Student: Which surface of the target, a bacterial four-helix bundle protein, does this nanobody cover? Here are the sequences.

Target: MKEESIIQKKSFAFAIEIYHLSKQLVAKKQFSIADQILRSGTSIGANVEEGHGGHSLKEFSLRISTAYKEAGETRYWLKLLMATGSLSEDQAGKLRTLSLEP

Starting nanobody: QVQLVESGGGSVQAGGSLRLSCAASGSTSNIFIMGWFRQAPGKEREGVAALIVFGDFTYYADSVKGRFTVSLDNAKNTVYLQMNSLKPEDTALYYCAAMEMGEDGSADFDEFDYWGQGTQVTVSA

In silico complex, binder last:
Amino acid sequence: MKEESIIQKKSFAFAIEIYHLSKQLVAKKQFSIADQILRSGTSIGANVEEGHGGHSLKEFSLRISTAYKEAGETRYWLKLLMATGSLSEDQAGKLRTLSLEP
Amino acid sequence: QVQLVESGGGSVQAGGSLRLSCAASGSTSNIFIMGWFRQAPGKEREGVAALIVFGDFTYYADSVKGRFTVSLDNAKNTVYLQMNSLKPEDTALYYCAAMEMGEDGSADFDEFDYWGQGTQVTVSA
Repeated sequence: MKEESIIQKKSFAFAIEIYHLSKQLVAKKQFSIADQILRSGTSIGANVEEGHGGHSLKEFSLRISTAYKEAGETRYWLKLLMATGSLSEDQAGKLRTLSLEP
Repeated sequence: QVQLVESGGGSVQAGGSLRLSCAASGSTSNIFIMGWFRQAPGKEREGVAALIVFGDFTYYADSVKGRFTVSLDNAKNTVYLQMNSLKPEDTALYYCAAMEMGEDGSADFDEFDYWGQGTQVTVSA
């Protein structure tokens, strides 16, 4: 059995950090943004996994491209949280390290 | 403005190996996926292998898993297809293709943006 790719590992670790961030936001009663970032941030890894299991190059490219689209949306939410003081520099640094960005 | 040039095709007996190369030139900075397709006479073109330029994630068609390996040399903007344990069924015209990331990460991925001219691979029994 082949080991998971770096992208699979990073996207799953990213999802874990997004989950924790989402719980922080819920605790501060920021429900709408918590829901948005949880959906987009965890969809990255979900799409990576579906691309891994895809049965065609078309499915592979669609799923991976969708993962990067979700990463873009998540990056927008993270920028918003930084600008409004709802994201610590520590968490921002962690998330940047785990990002799928080149 | 991206040009793809394949090389490395040829004739080989079953069980043999070939290595295809695809050199990319031009405005390559936005290329997101590079891959290989093949088309045998009278058949539809099929995706063979692909990789994400920015990562280690790869795709292989079931018919080539364990036999073919796709790789990238970023310094040379060149993608390779190492084909081992070749079978007569692998005989086809092999194309290199590249896809750019769209403005919004577009879901319209029915067609790759750039295509090479193809290199013939012929595997005799």

Tutor: Mainly one helical face, from the target's Leu57 to Tyr68, plus patches near His52 and both chain ends. Numbering runs sequentially along each chain, not by an antibody scheme. The structures are computed, and every effect described is a model's assessment of the interface rather than a measurement.

Student: The first round swaps F32L in CDR1, where the binder's phenylalanine lies against the target's Ile64, Ser65 and Tyr68. What happens?

Tutor: It is predicted to boost binding, so it becomes the reference, the design that later swaps build on and are compared with. Leucine keeps those partners, while the binder's Ile33 reaches Ile64 and its Met99 reaches Ser61. A smaller hydrophobic side chain may let the neighbors settle closer.

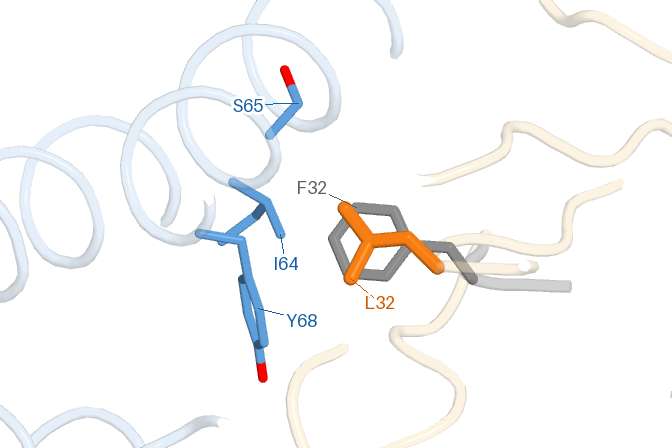
F32L beside the target's Ile64, Ser65 and Tyr68, with the old side chain gray, the new one orange and target residues blue. Dashes in these pictures mark polar contacts in a single prediction; a bond that most other predictions lack is treated as absent in the text.

Student: Next is Y59N/G105Y. The binder's Tyr59, in CDR2, rests on the target's Ser56, Leu57 and Phe60 and hydrogen-bonds to the Leu57 backbone. Gly105, in CDR3, just grazes the target's Lys69.

Tutor: Predicted affinity falls sharply, and the reference stays. No reliable bound arrangement emerges. Asparagine probably cannot cover what the ring covered, though added bulk at 105 could also be responsible.

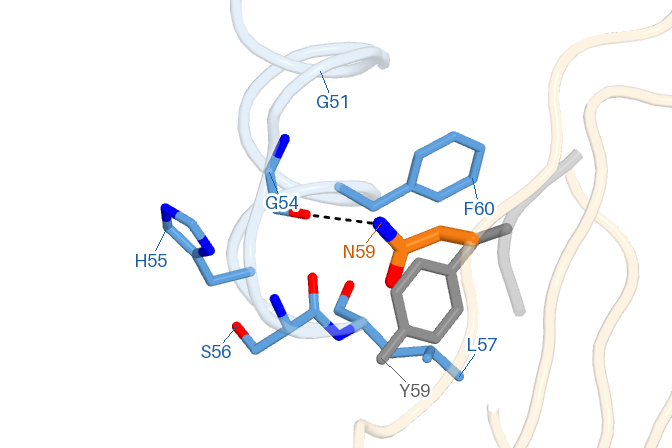
Y59N near the target's Ser56, Leu57 and Phe60.

Student: And F57L/F109L? The binder's Phe57 touches the target's Ser5, Gln8, Val48, Gly51, His52, Phe60 and Ile64, while Phe109 meets Ser65.

Tutor: Predicted affinity rises, and both swaps enter the reference. The binder's Leu57 keeps only His52 and Phe60, but the Leu109 backbone hydrogen-bonds to Ser65, and the binder's Asp110 gains contact with Leu62 and a backbone hydrogen bond to Ser61. Smaller side chains may let CDR3 seat better, though neither swap can be credited alone.

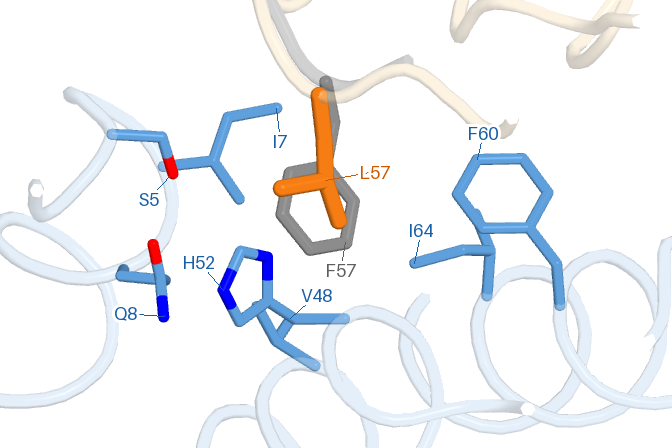
F57L among the target's Ser5, Gln8, Val48, His52, Phe60 and Ile64.

Student: What about M101R? The binder's Met101 has no consistent partner at this stage.

Tutor: Predicted affinity holds steady, so methionine stays. Arginine only brushes the target's Glu101 and Pro102, perhaps too loosely for its charge to matter.

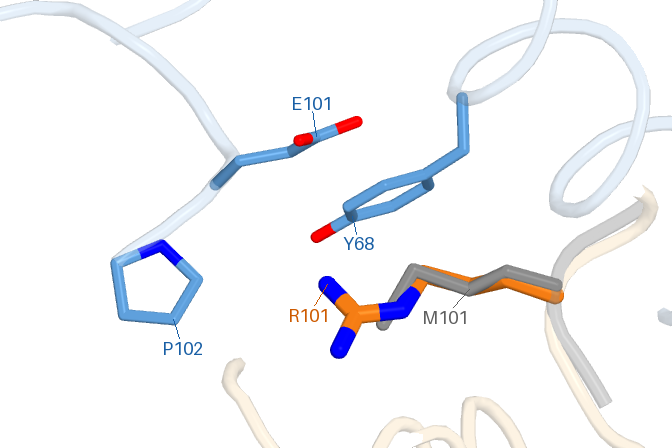
M101R near the target's Tyr68, Glu101 and Pro102.

Student: Then L32I/Y59K. The binder's Leu32 covers Ile64, Ser65 and Tyr68, and Tyr59 still holds the target's Ser56, Leu57 and Phe60.

Tutor: The pair is predicted to diminish binding greatly and is dropped. Ile32 retains only Tyr68. Lys59 still touches Leu57 and Phe60, but its hydrogen bonds go to the target's His52 and Gly54 backbones, and the binder's framework Phe37 loses the target's Leu57. Either earlier branching at 32 or the missing ring could spoil the fit.

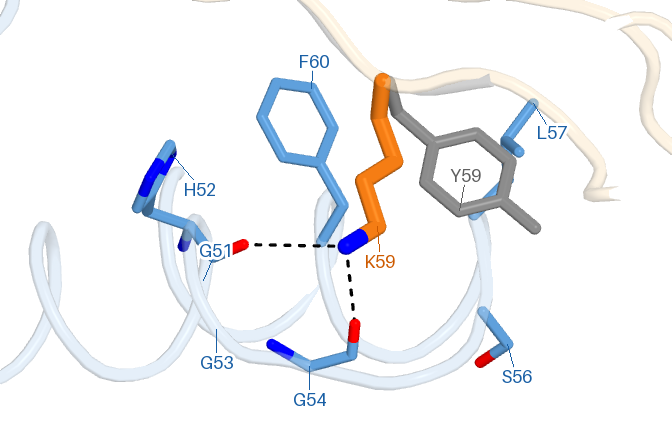
Y59K with the target's His52, Gly54, Ser56, Leu57 and Phe60.

Student: How does D110G fare? The binder's aspartate leans on the target's Lys58 and Leu62, forms a salt bridge with Lys58, and hydrogen-bonds to Ser61 through its backbone.

Tutor: Predicted binding is about unchanged, and the swap is not kept. Glycine loses the salt bridge, but its backbone bonds to both Ser61 and Ser65, while Leu109 gives up its Ser65 bond. The charge pair seems dispensable, perhaps because the loop adjusts.

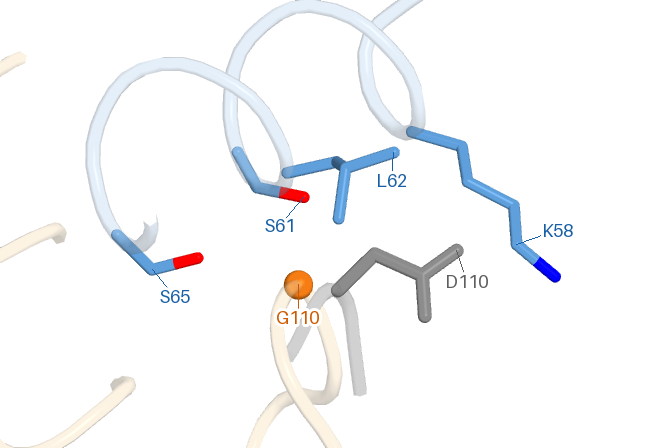
D110G beside the target's Lys58, Ser61, Leu62 and Ser65.

Student: Now L32V/Y59F/L109Y/F112V. The binder's Leu32 and Tyr59 sit as before, Leu109 has its backbone bond to Ser65, and Phe112 contacts the target's Leu57 and Ser61.

Tutor: Predicted affinity falls steeply, leaving the reference in place. The model cannot place this variant with confidence. Both valines remove hydrophobic surface and Phe59 lacks the hydroxyl, but their effects cannot be separated.

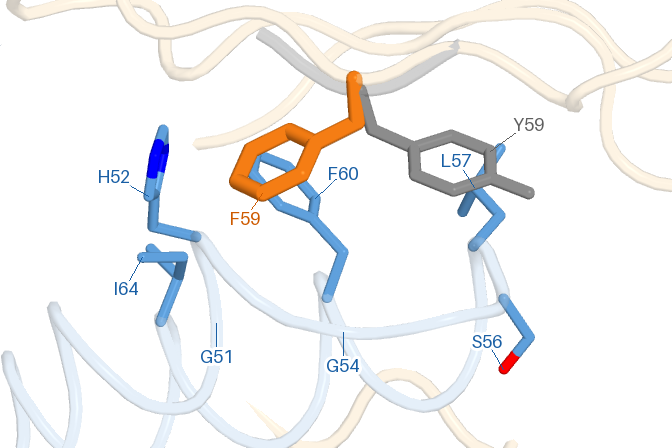
Y59F, laid onto the earlier design's pose, near the target's Ser56, Leu57 and Phe60.

Student: What of Y59G/G105L/L109M/D110Y? These replace the binder's Tyr59 on Leu57 and Phe60, Gly105 near Lys69, Leu109 at Ser65, and Asp110 at Lys58, Ser61 and Leu62.

Tutor: This set is predicted to diminish binding severely and is discarded. Again there is no trustworthy pose. Stripping away the side chain at 59 is a plausible cause, although the CDR3 swaps may contribute.

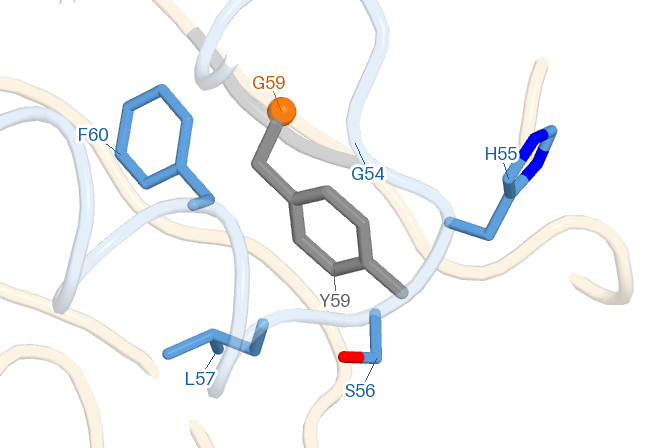
Y59G, laid onto the earlier design's pose, near the target's Ser56, Leu57 and Phe60.

Student: And F54I/G55L/L57P/L109T? The binder's Phe54 touches the target's Pro102, Gly55 skims Ile7, Leu57 meets His52 and Phe60, and Leu109 bonds to Ser65.

Tutor: There is a large fall in predicted affinity, so none is kept. With no dependable complex to inspect, I can only suggest that removing a glycine and introducing a proline distorts CDR2.

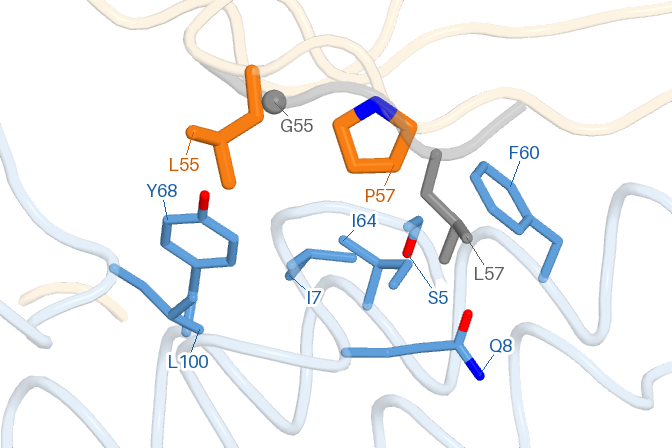
L57P and G55L near the target's Ile7, Phe60 and Ile64.

Student: Next comes L32Y/I52L/T58L/E103P. The binder's Leu32 lies on Ile64, Ser65 and Tyr68, and Ile52 on Ile7, Phe60 and Ile64. Thr58 hardly reaches Phe60, and Glu103 has no stable partner.

Tutor: Predicted affinity falls a long way, and the reference stands. Tyr32 keeps the same partners, and positions 58 and 103 remain peripheral. Leu52, however, trades its hydrophobic patch for Tyr68, and the backbone bonds from 109 and 110 disappear. The changed branching at 52 is a suspect, but is not isolated.

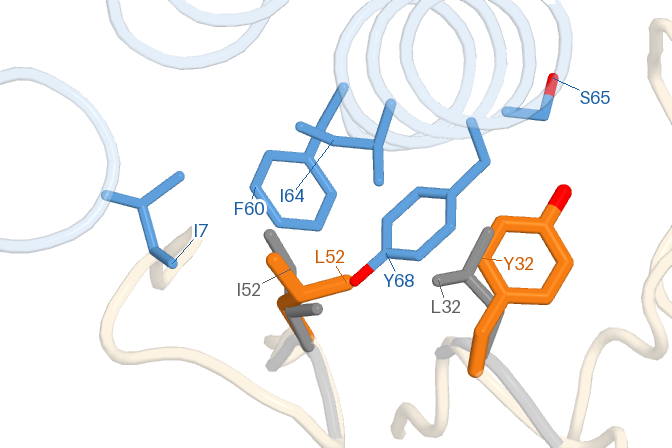
I52L and L32Y with the target's Ile7, Phe60, Ile64, Ser65 and Tyr68.

Student: What does L57T/G102F/E103Y/L109W do? The binder's Leu57 sits on His52 and Phe60, and Leu109 bonds to Ser65. Gly102 and Glu103 make no lasting contact.

Tutor: It is predicted to diminish binding, so it is set aside. Thr57 keeps its partners and adds hydrogen bonds to Ser5 and His52, while the rings at 102 and 103 find nothing to hold. Trp109 moves onto Leu62, and Asp110 loses both Leu62 and its Ser61 bond, suggesting that tryptophan crowds its neighbor.

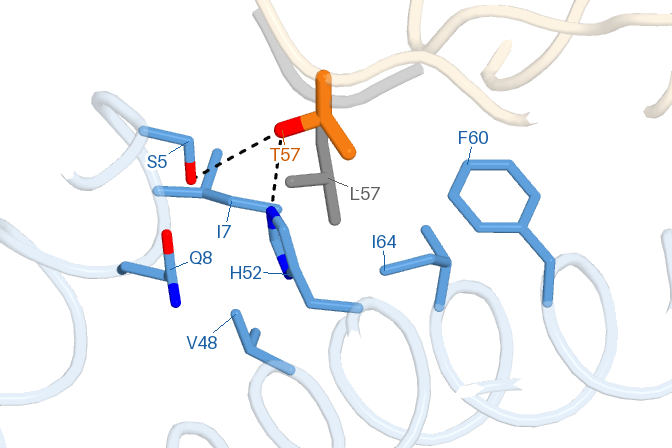
L57T near the target's Ser5, His52 and Phe60.

Student: How about L32H/F54W? The binder's Leu32 contacts Ile64, Ser65 and Tyr68, and Phe54 only the target's Pro102.

Tutor: Predicted affinity falls, and neither swap stays. His32 keeps Ile64 and Tyr68 and hydrogen-bonds to Ser65, while Trp54 spreads onto Ile7, Tyr68 and Leu100. Yet the backbone bonds from 109 and 110 vanish, so the new contacts may come at the cost of CDR3's fit.

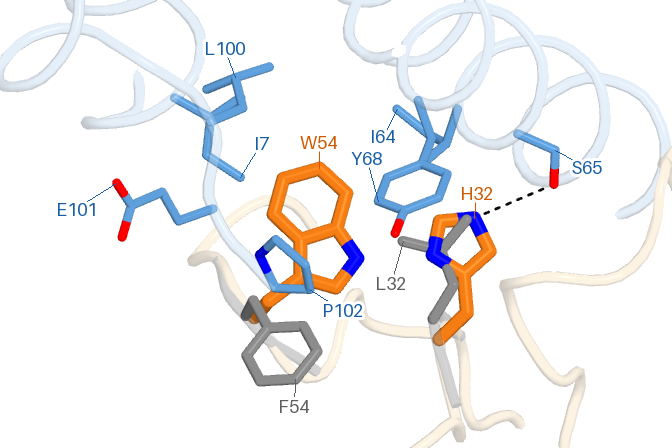
F54W and L32H with the target's Ile7, Ile64, Ser65, Tyr68, Leu100 and Pro102.

Student: Then G102P/E103T/D104Y/G105S, all in CDR3. Of these binder residues, only Gly105 even grazes the target, at Lys69.

Tutor: Together they are predicted to boost binding, and they form the new reference. The binder's Pro102 nestles against Ser65, Tyr68 and Lys69, its Met101 meets Tyr68, and Lys69 gains Leu109 and a hydrogen bond from the Ser106 backbone. Thr103 and Tyr104 only skim Lys69, Ser105 has no steady partner, and Leu32 loses Ile64. Proline may stiffen the loop in a useful shape, though the credit belongs to the whole set.

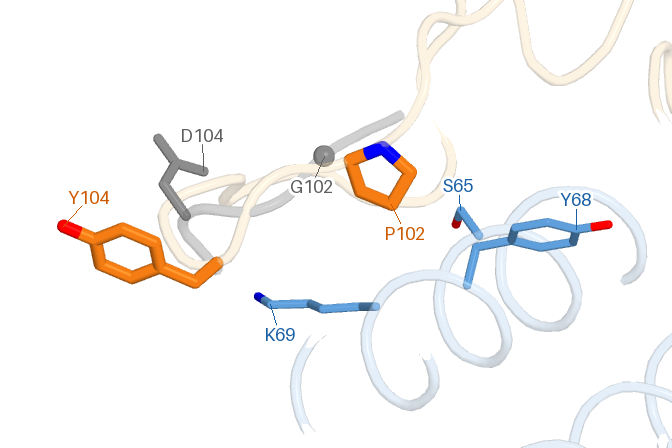
G102P and D104Y beside the target's Ser65, Tyr68 and Lys69.

Student: What about I52V/D110G? The binder's Ile52 touches Ile7, Phe60 and Ile64, and Asp110 touches Leu62 and pairs with Lys58.

Tutor: Predicted affinity stays roughly level, and the reference is unchanged. Valine keeps isoleucine's partners, perhaps because it branches at the same carbon. Gly110 again makes backbone bonds to Ser61 and Ser65.

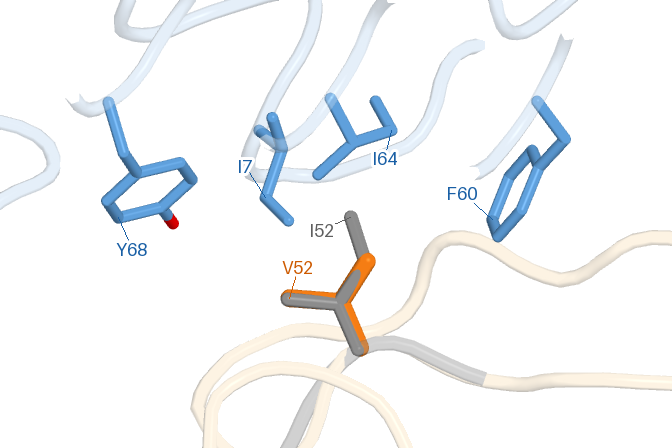
I52V with the target's Ile7, Phe60 and Ile64.

Student: And I52V/M101R? The binder's Ile52 sits on that same patch, and Met101 now rests on Tyr68.

Tutor: This combination is predicted to diminish binding and is not adopted. Val52 keeps its partners. Arg101 forms a salt bridge with the target's Glu101, but both it and the binder's Pro102 are off Tyr68. Arginine was neutral when methionine had no steady partner, so it may now cost useful packing, though valine could share the blame.

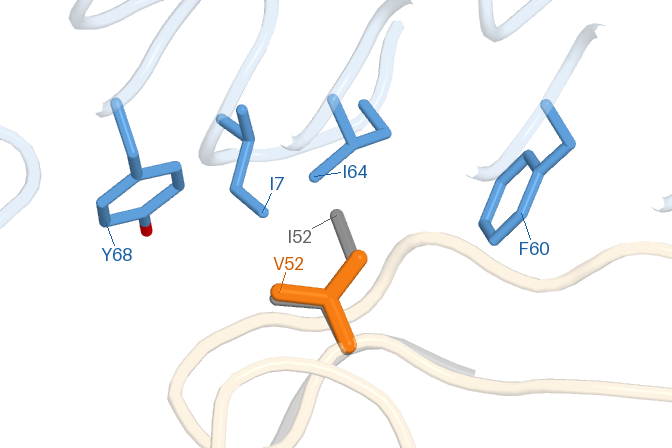
I52V near the target's Ile7, Phe60, Ile64 and Tyr68.

Student: What happens with L32Q? The binder's leucine currently touches Ser65 and Tyr68.

Tutor: Predicted affinity falls dramatically, so leucine remains. Glutamine still meets Tyr68 and hydrogen-bonds to Ser65. The contacts alone hardly explain so large a loss, but partly burying a polar amide may cost more than that bond repays.

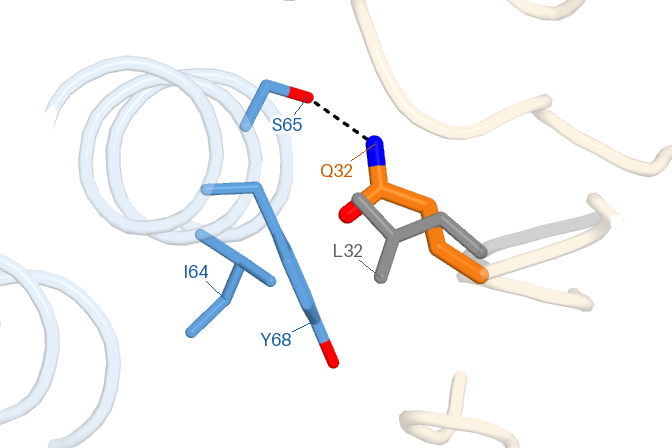
L32Q beside the target's Ile64, Ser65 and Tyr68.

Student: And M99L, where the binder's methionine lies against the target's Ser61?

Tutor: It makes no real difference to predicted binding, and methionine stays. Leucine only brushes Ser61 and Ser65, which suggests that close packing here matters little.

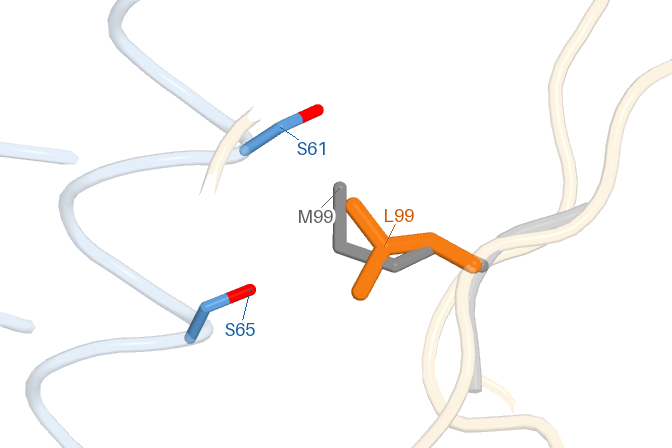
M99L near the target's Ser61 and Ser65.

Student: Which design comes out best overall?

Tutor: The one carrying F32L/F57L/G102P/E103T/D104Y/G105S/F109L. Its predicted affinity is far above the starting design's, and its interface is modelled with confidence.

Final nanobody: QVQLVESGGGSVQAGGSLRLSCAASGSTSNILIMGWFRQAPGKEREGVAALIVFGDLTYYADSVKGRFTVSLDNAKNTVYLQMNSLKPEDTALYYCAAMEMPTYSSADLDEFDYWGQGTQVTVSA

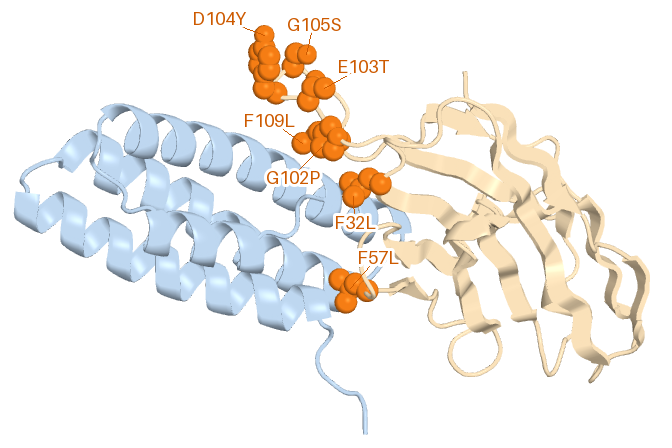
The whole final complex, with the target pale blue, the binder pale orange and side chains that differ from the start as orange spheres.

Student: So what does this target want from a binder?

Tutor: The predictions favor well-fitted hydrophobic cover along the helix. The target's Leu57 and Phe60 take the binder's Tyr59, supported by Phe37, Ala50 and Phe112. Every variant lacking that tyrosine fares far worse, though each also carries other swaps. The target's Ile7, Phe60 and Ile64 suit isoleucine, or possibly valine, at binder position 52, with Asp56 bonding to the Ile6 and Ile7 backbones nearby.

At the target's Ser65 and Tyr68, the predictions favor leucine at binder position 32, over phenylalanine and strongly over glutamine. They also favor leucines at 57 and 109 as a pair, and a CDR3 that lays Met101 and Pro102 against Tyr68 and offers backbone hydrogen bonds to Ser65 and Lys69. Positions 99 and 110 appear tolerant.

Avoid polar side chains at 32, and be wary of replacing Tyr59, reshaping CDR2 or adding bulky rings. Extra hydrogen bonds and salt bridges do not reliably raise predicted affinity here, especially when existing packing is lost.